The starting design is a 77-residue minibinder whose three helices and adjoining loops sit against a phosphoesterase from Lacticaseibacillus.

Target, possibly one domain of the protein: MKILAVSDTHGDREILTALLKQQPHLDGYFYAGDSELAADDGLFQQYEAVEGNMDYDPNFPMQITTTIQGVTVFMAHGHRFGVNFGLDKLIAAGEGVHADLIIFGHTHQLGVEEHAGIVILNPGSISQPRGQFANLGGTYATVEFTADNVHVDFLKRDGAIVPELSRDFSRKHD

Starting binder: QFYIPNMSEEDMDTLDAVLDEFQDQYYAKNPDKEFNFQKNKGLMYQFKKYLRVWAKENGLDPKILKEMLKYLDRFSQ

Modelled complex:
């Protein structure tokens, strides 16, 4: 099972279309907020999207929980969980829905970590990256779940993998 | 939803904007280092100092500053 995570485009609609062509036929496409588009934009038939703090359309959901092939994904933009200051509240929300993957945005800072068998992912901003890796330019992420492993890649806008950022996590296997 | 009921969405946006300024200054001095409040024990203390100075210089309501500092205390360990 493989999904795409992208966030914080701030009006850069064209990159969202381009990513569907770069990464076709994935099991899910997740958009972690701040598109500044209408919630009924046709792109959101392809992307599961949440409200970010800069979004004007109140019809975006604030968070989503979805299960794909036994993998539970919890996504929120993160601004309502204070993710700029710590992940504790976001992680607690994801634990409450038994998430295998938490996706968030807001900080524009790419990163991935694990907490108690949960992978917590920020794909970064594809349009306005900040932080330690901002000089890479905009990024997005793919996550592949197998029976025993979670593989995370970060990719540039042109689809090139940044190999030094790739991570593998062992899945909690009953 | 906010964990601090006494702060508006606008107050949270202001706090995030002040943090953006502080982070920009941090990365100007530390271009290759991660910004992480939970991994760098002194960083939250330095941000709170920055916020107090910013609040004075920008005329932020002292009641709002107090609520911002209380909110930040929920993340500092």
């Amino acid at each position: 099972m493989k999904i795409l995570a992208v966030s914080d485009t701030h009006g850069d609609r064209e990159i969202l279309t381009a990513l569907l062509k770069q990464q076709p036929h994935l099991d899910g496409y997740f958009y972690a907020g701040d598109s500044e588009l209408a919630a009924d934009d046709g792109l959101f038939q392809q992307y599961e999207a949440v409200e970010g703090n800069m979004d004007y359309d109140p019809n975006f959901p604030m968070q989503i929980t979805t299960t794909i092939q036994g993998v539970t994904v919890f996504m929120a933009h993160g601004h309502r969980f204070g993710v700029n200051f710590g992940l504790d509240k976001l992680i607690a929300a994801g634990e409450g829905v038994h998430a295998d993957l938490i996706i968030f945005g807001h900080t524009h800072q790419l990163g991935v970590e694990e907490h108690a068998g949960i992978v917590i992912l920020n794909p970064g901003s594809i349009s306005q990256p900040r932080g330690q890796f901002a000089n890479l330019g905009g990024t997005y992420a793919t996550v592949e779940f197998t029976a025993d492993n979670v593989h995370v890649d970060f990719l540039k806008r042109d689809g090139a993998i940044v190999p030094e950022l790739s991570r593998d996590f062992s899945r909690k296997h009953d | 939803q906010f964990y601090i009921p006494n702060m508006s969405e606008e107050d949270m946006d202001t706090l995030d904007a002040v943090l953006d300024e502080f982070q920009d200054q941090y990365y100007a001095k530390n271009p290759d280092k991660e910004f992480n409040f939970q991994k760098n024990k002194g960083l939250m203390y330095q941000f709170k100092k920055y916020l107090r100075v910013w609040a004075k210089e920008n005329g932020l309501d002292p009641k709002i500053l107090k609520e911002m500092l209380k909110y930040l205390d929920r993340f500092s360990q």

All structures and outcomes here are computed, so they are plausible predictions that no measurement has checked.

The binder's L15, L19, F37, F47, Y71, L72 and F75 gather around F85, on a target helix. Binder helix 1 also presents a polar face: E9 pairs with the target's R80, D16 hydrogen-bonds to its N84 and H106, D20 and D24 pair with its R130, and Y27 reaches its Q109 and G131. Each step mutates the best design so far, the incumbent.

The first step, Q23T/F37Q, scores below the starting design. Binder Q23 had grazed the target's Q109 and R130, while F37, in a loop, lay against its F85. Replacing that ring with an amide may be costly, but the mutations come together and the variant cannot be placed reliably.

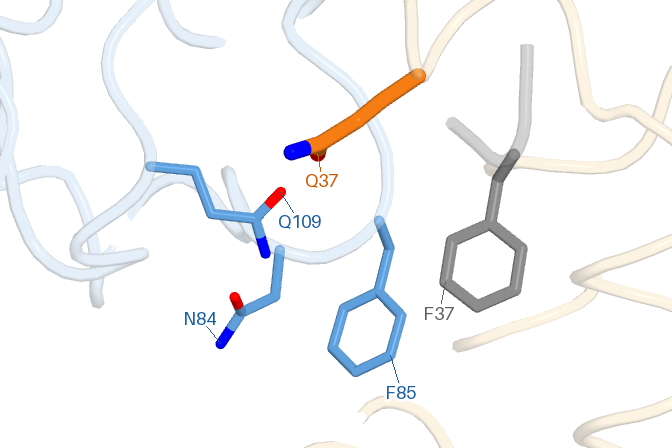
F37Q laid onto the earlier pose, with the old side chain gray, the new one orange and target N84, F85 and Q109 blue. Each close-up shows one of several predicted models, with close polar atoms joined by dashes; only those that persist from model to model count as bonds in the text.

D32Y/E34T scores about level with the start, which stays. Both loop acids had only brushed the target's Q132. Now T34 hydrogen-bonds to it and Y32 rests on target A134 and N135, but the binder's D16 and D20 lose contacts, perhaps cancelling the gain.

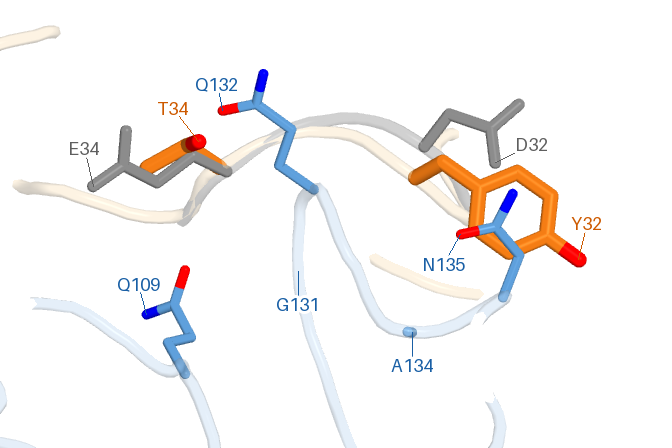
D32Y/E34T near target Q132, A134 and N135, with the old binder laid onto the new pose.

With F47I, the modelled interface deteriorates sharply. The binder's F47 had reached from helix 2 to the target's F85, and the variant has no dependable pose. Isoleucine is hydrophobic too, so the ring's reach and shape probably matter.

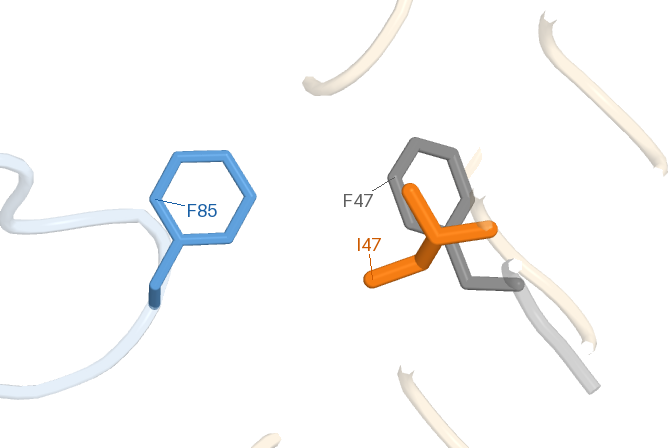
F47I beside target F85.

D20W/Y27F improves the modelled interface and becomes the incumbent. On helix 1, position 20 gives up its salt bridge to the target's R130 but keeps the backbone hydrogen bond, and the indole lies against target H108 and R130. Position 27 loses its hydrogen bond to target Q109 and adds packing on R130. Aromatic faces stack well on arginine, a possible explanation, though neither mutation is tested alone.

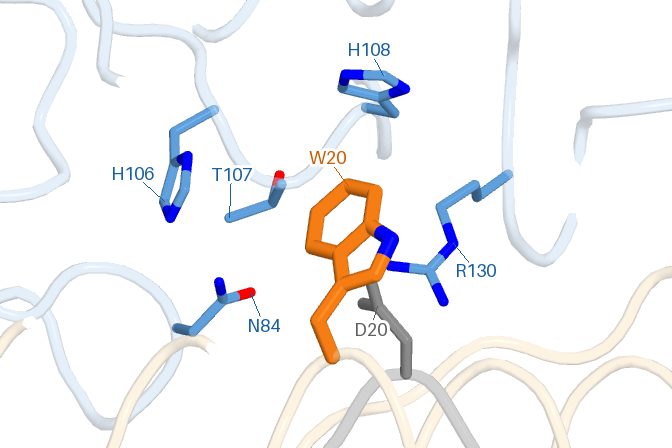
D20W among target N84, H106, T107, H108 and R130.

The modelled interaction gets weaker with Q23Y/D24L. Binder Q23 had hydrogen-bonded to the target's N84 and R130, whereas tyrosine bonds to the backbone of its G131. Leucine removes the salt bridge from D24 to target R130 and finds no lasting partner. That arginine may still need polar company.

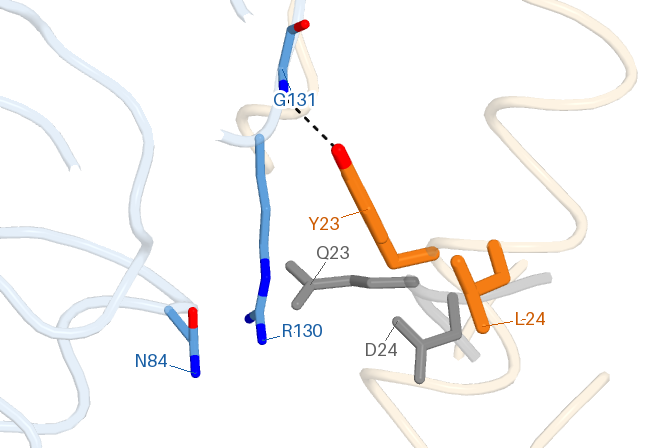
Q23Y/D24L with target N84, R130 and G131.

F27Y/F75I leaves the modelled interface about as good as before and is not kept. The restored tyrosine again hydrogen-bonds to target Q109, while I75, near the binder's end, holds target F85 but releases G86. This hints that W20 supplied the earlier gain, although F75I clouds the comparison.

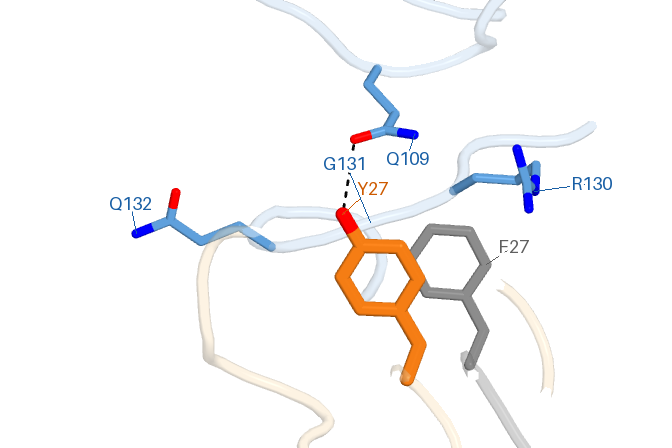
F27Y near target Q109, R130, G131 and Q132.

Y3W/F27W scores alongside the incumbent, which stays. Binder position 3 makes no persistent target contact with either ring. W27 adds the target's Q109 to its packing on R130 and G131, but hydrogen bonds from binder Q23 and F35 disappear, possibly offsetting that.

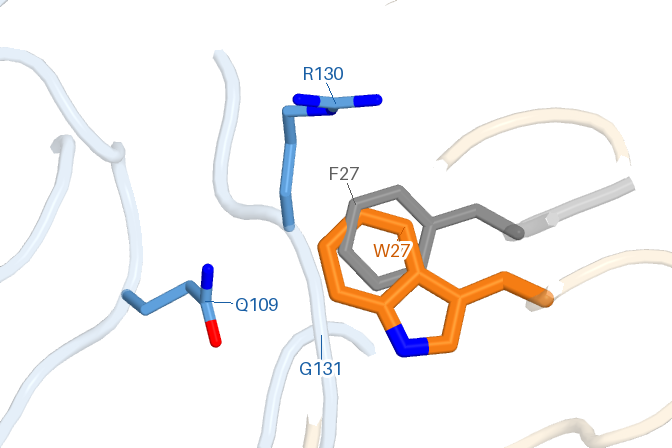
F27W with target Q109, R130 and G131.

I4E scores above the incumbent and is carried forward. Neither side chain at this loop position steadily touches the target. The binder's F27 gains packing on target Q109, but the contacts do not really explain the result.

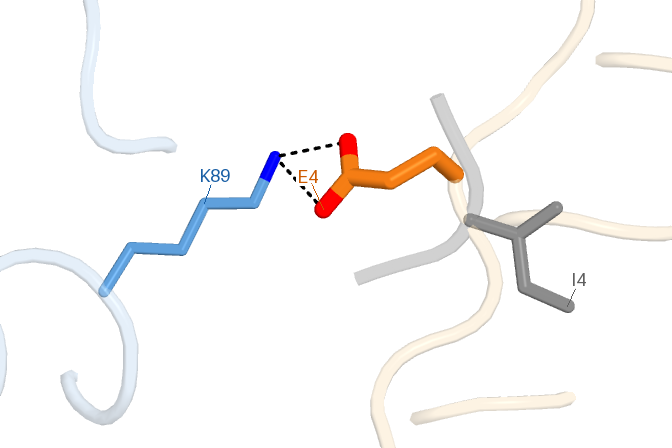
I4E with target K89.

L15A/L19Y makes the modelled interaction much weaker. Both helix 1 leucines had touched the target's F85. Alanine no longer reaches it, while tyrosine keeps the packing and hydrogen-bonds to target N84. The binder shifts, and its D16 loses target N84 and H106. A cavity beside added bulk could distort the pocket, but the two effects cannot be separated.

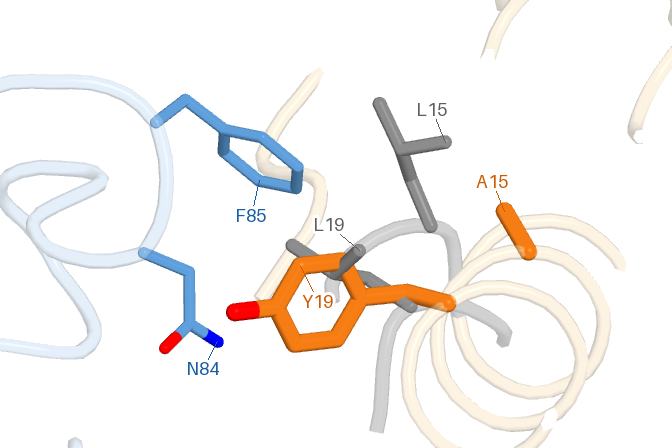
L15A/L19Y beside target N84 and F85.

F35K scores far below the incumbent. In the binder's loop, F35 had made a backbone hydrogen bond to target Q109, whereas lysine merely skims target Q132. The pose moves, and binder Q23 and F27 lose hold of target R130. The ring may have been bracing the loop.

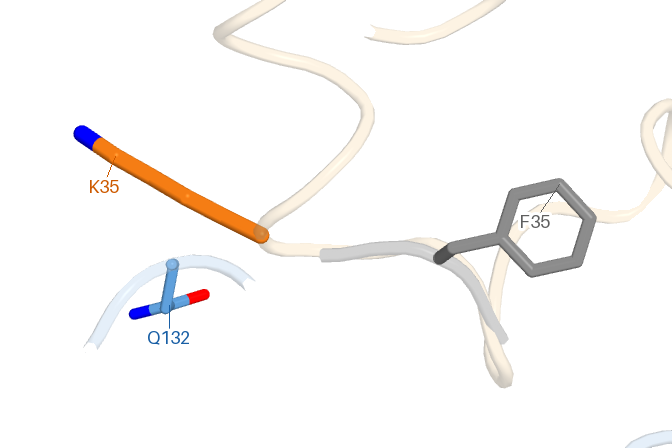
F35K near target Q132, with the old binder laid onto the new pose.

Under D32L/F35S, the modelled interface deteriorates greatly. Position 32 remains marginal and S35 hydrogen-bonds to target Q109, but binder K33 and Q38 lose their bonds to the target backbone at Q132 and F85. Keeping a link to Q109 seems insufficient, which again suggests a structural role for F35, though D32L may contribute.

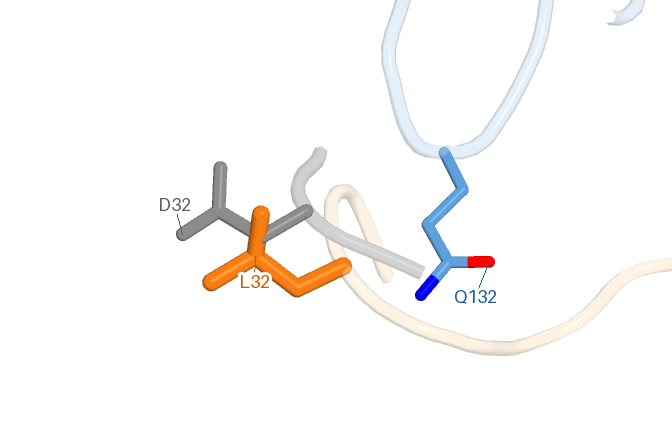
D32L near target Q132, with the old binder laid onto the new pose.

The modelled interaction gets stronger with R74S, giving a new incumbent. The helix 3 arginine had no stable target partner, whereas serine hydrogen-bonds to the target's K89. Removing a positive charge near that lysine plausibly eases the approach. The binder's Y3 backbone also bonds to the lysine, and its Y71 bonds to the backbone of target G82.

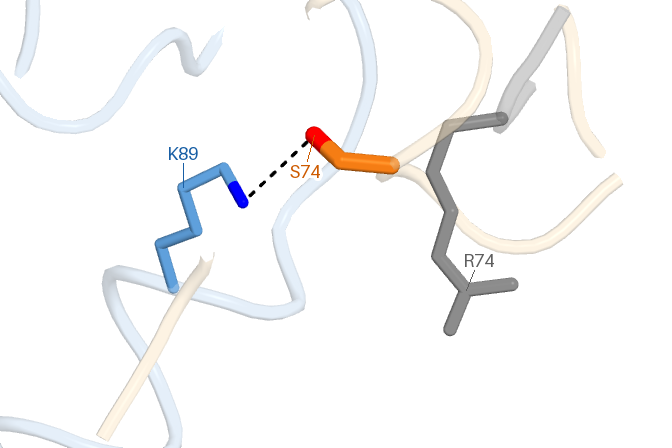
R74S beside target K89.

Q23D scores below this incumbent. The glutamine's hydrogen bond to target R130 becomes a salt bridge, so the contacts offer no obvious reason. With binder D24 next door, another acid may cost more in repulsion and lost hydration than it returns.

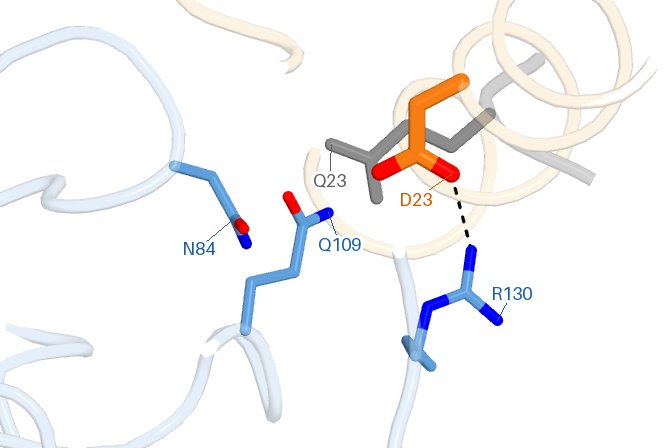
Q23D with target N84, Q109 and R130.

D16L leaves the modelled interaction essentially unchanged and is set aside. Hydrogen bonds from helix 1 to the target's N84 and H106 give way to packing on its F85. Along with gains and losses elsewhere, this looks like an even trade of polar for hydrophobic contact.

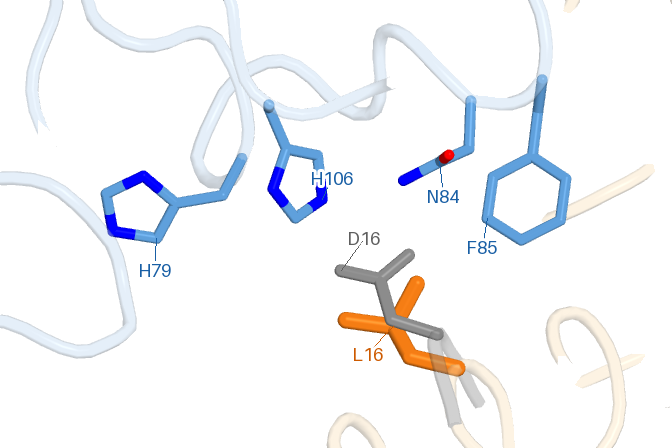
D16L among target H79, N84, F85 and H106.

With F2M/F27L, the modelled interface holds steady and the incumbent remains. Methionine drops the contact that binder F2 had with target K89, while leucine still covers target G131. Position 27 apparently does not require a ring.

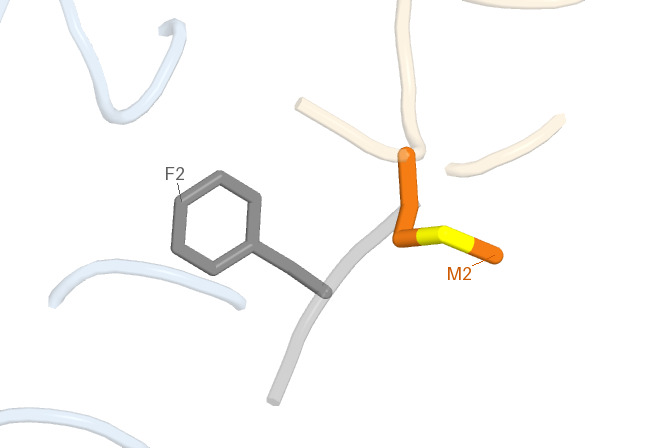
F2M, with the old binder laid onto the new pose and no target residue near enough to draw.

K33R/Y71I weakens the modelled interaction. Loop position 33 stays at the fringe, by the target's Q132. On helix 3, isoleucine loses both the tyrosine's hydrogen bond to the target's G82 backbone and its packing on target F85 and K89. Y71I is thus the likelier cause, although it is not isolated.

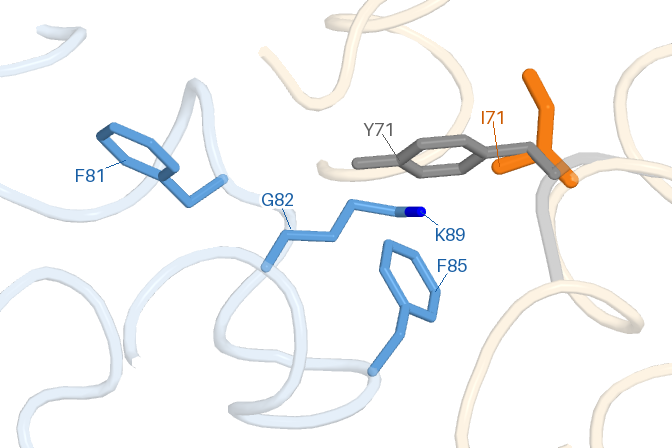
Y71I with target F81, G82, F85 and K89.

The modelled interface improves with E9D/L19N, and both mutations are kept. On helix 1, the shorter acid preserves the salt bridge to target R80, and N19 still touches target F85 but leaves N84, which binder F37 now contacts. Binder F2 gains target R80, and Q23 bonds to target Q109. The benefit may lie in this resettling, and cannot be assigned to either mutation.

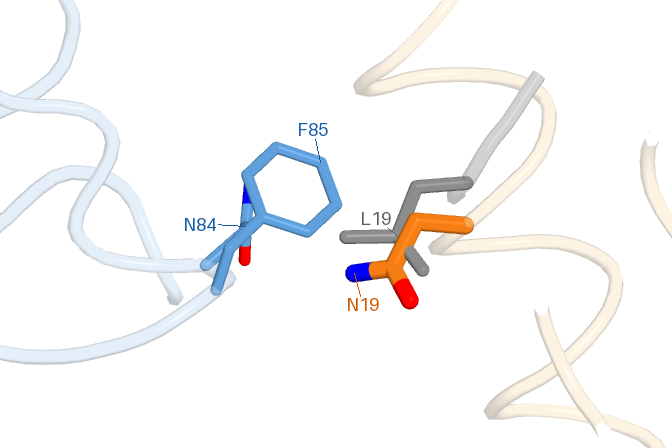
L19N beside target N84 and F85.

L72F scores below the incumbent. Either side chain reaches the target's F85 from helix 3, but binder F2 now loses target F81, and binder S76 loses its hydrogen bond to target D88. The larger ring may crowd the pocket and nudge both ends of the binder away.

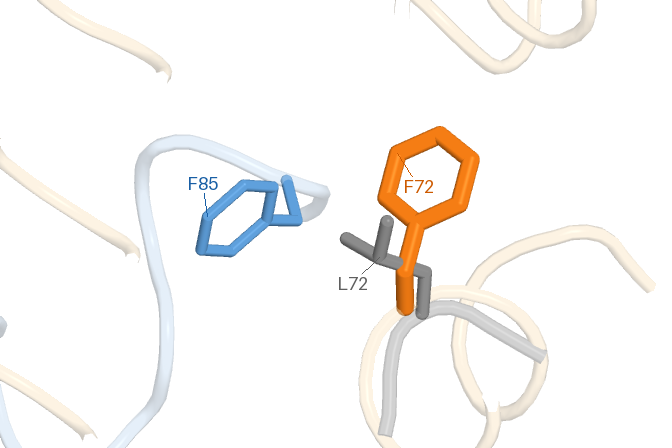
L72F beside target F85.

The best design overall is I4E/E9D/L19N/D20W/Y27F/R74S, which scores far above the start and has a confidently predicted interface.

Final binder: QFYEPNMSDEDMDTLDAVNWEFQDQYFAKNPDKEFNFQKNKGLMYQFKKYLRVWAKENGLDPKILKEMLKYLDSFSQ

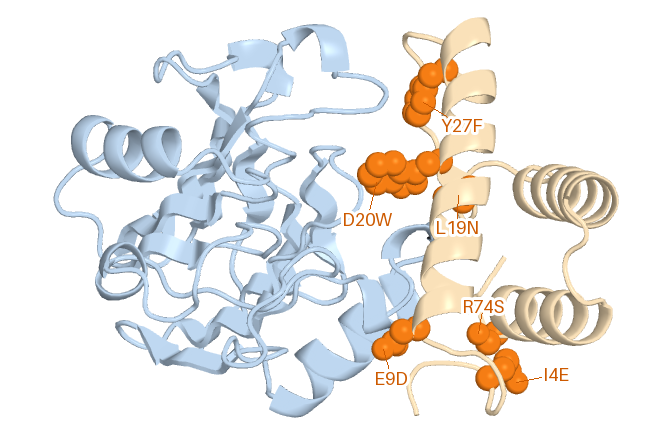
The final complex, with the target pale blue, the binder pale orange and side chains that differ from the start as orange spheres.

The predictions favor a closely fitted, mostly hydrophobic pocket around the target's F85: aromatic rings at binder positions 37, 47 and 71, and leucines at 15 and 72, with room for asparagine at 19. The evidence is cleanest for F47 and L72, each mutated alone. Phenylalanine at binder position 35 is also strongly favored, probably as support for its loop.

Against the target loops bearing H108 and R130, the preferred binder combines a broad aromatic at 20, neutral glutamine at 23 and an acid at 24, while position 27 accepts several rings or leucine. Elsewhere the predictions favor a small polar residue at 74, facing target K89, and glutamate at 4, with an acid retained at 9 for target R80. They argue against trimming or overfilling the pocket, making binder position 35 polar, adding an acid at 23, or placing arginine beside the target's K89.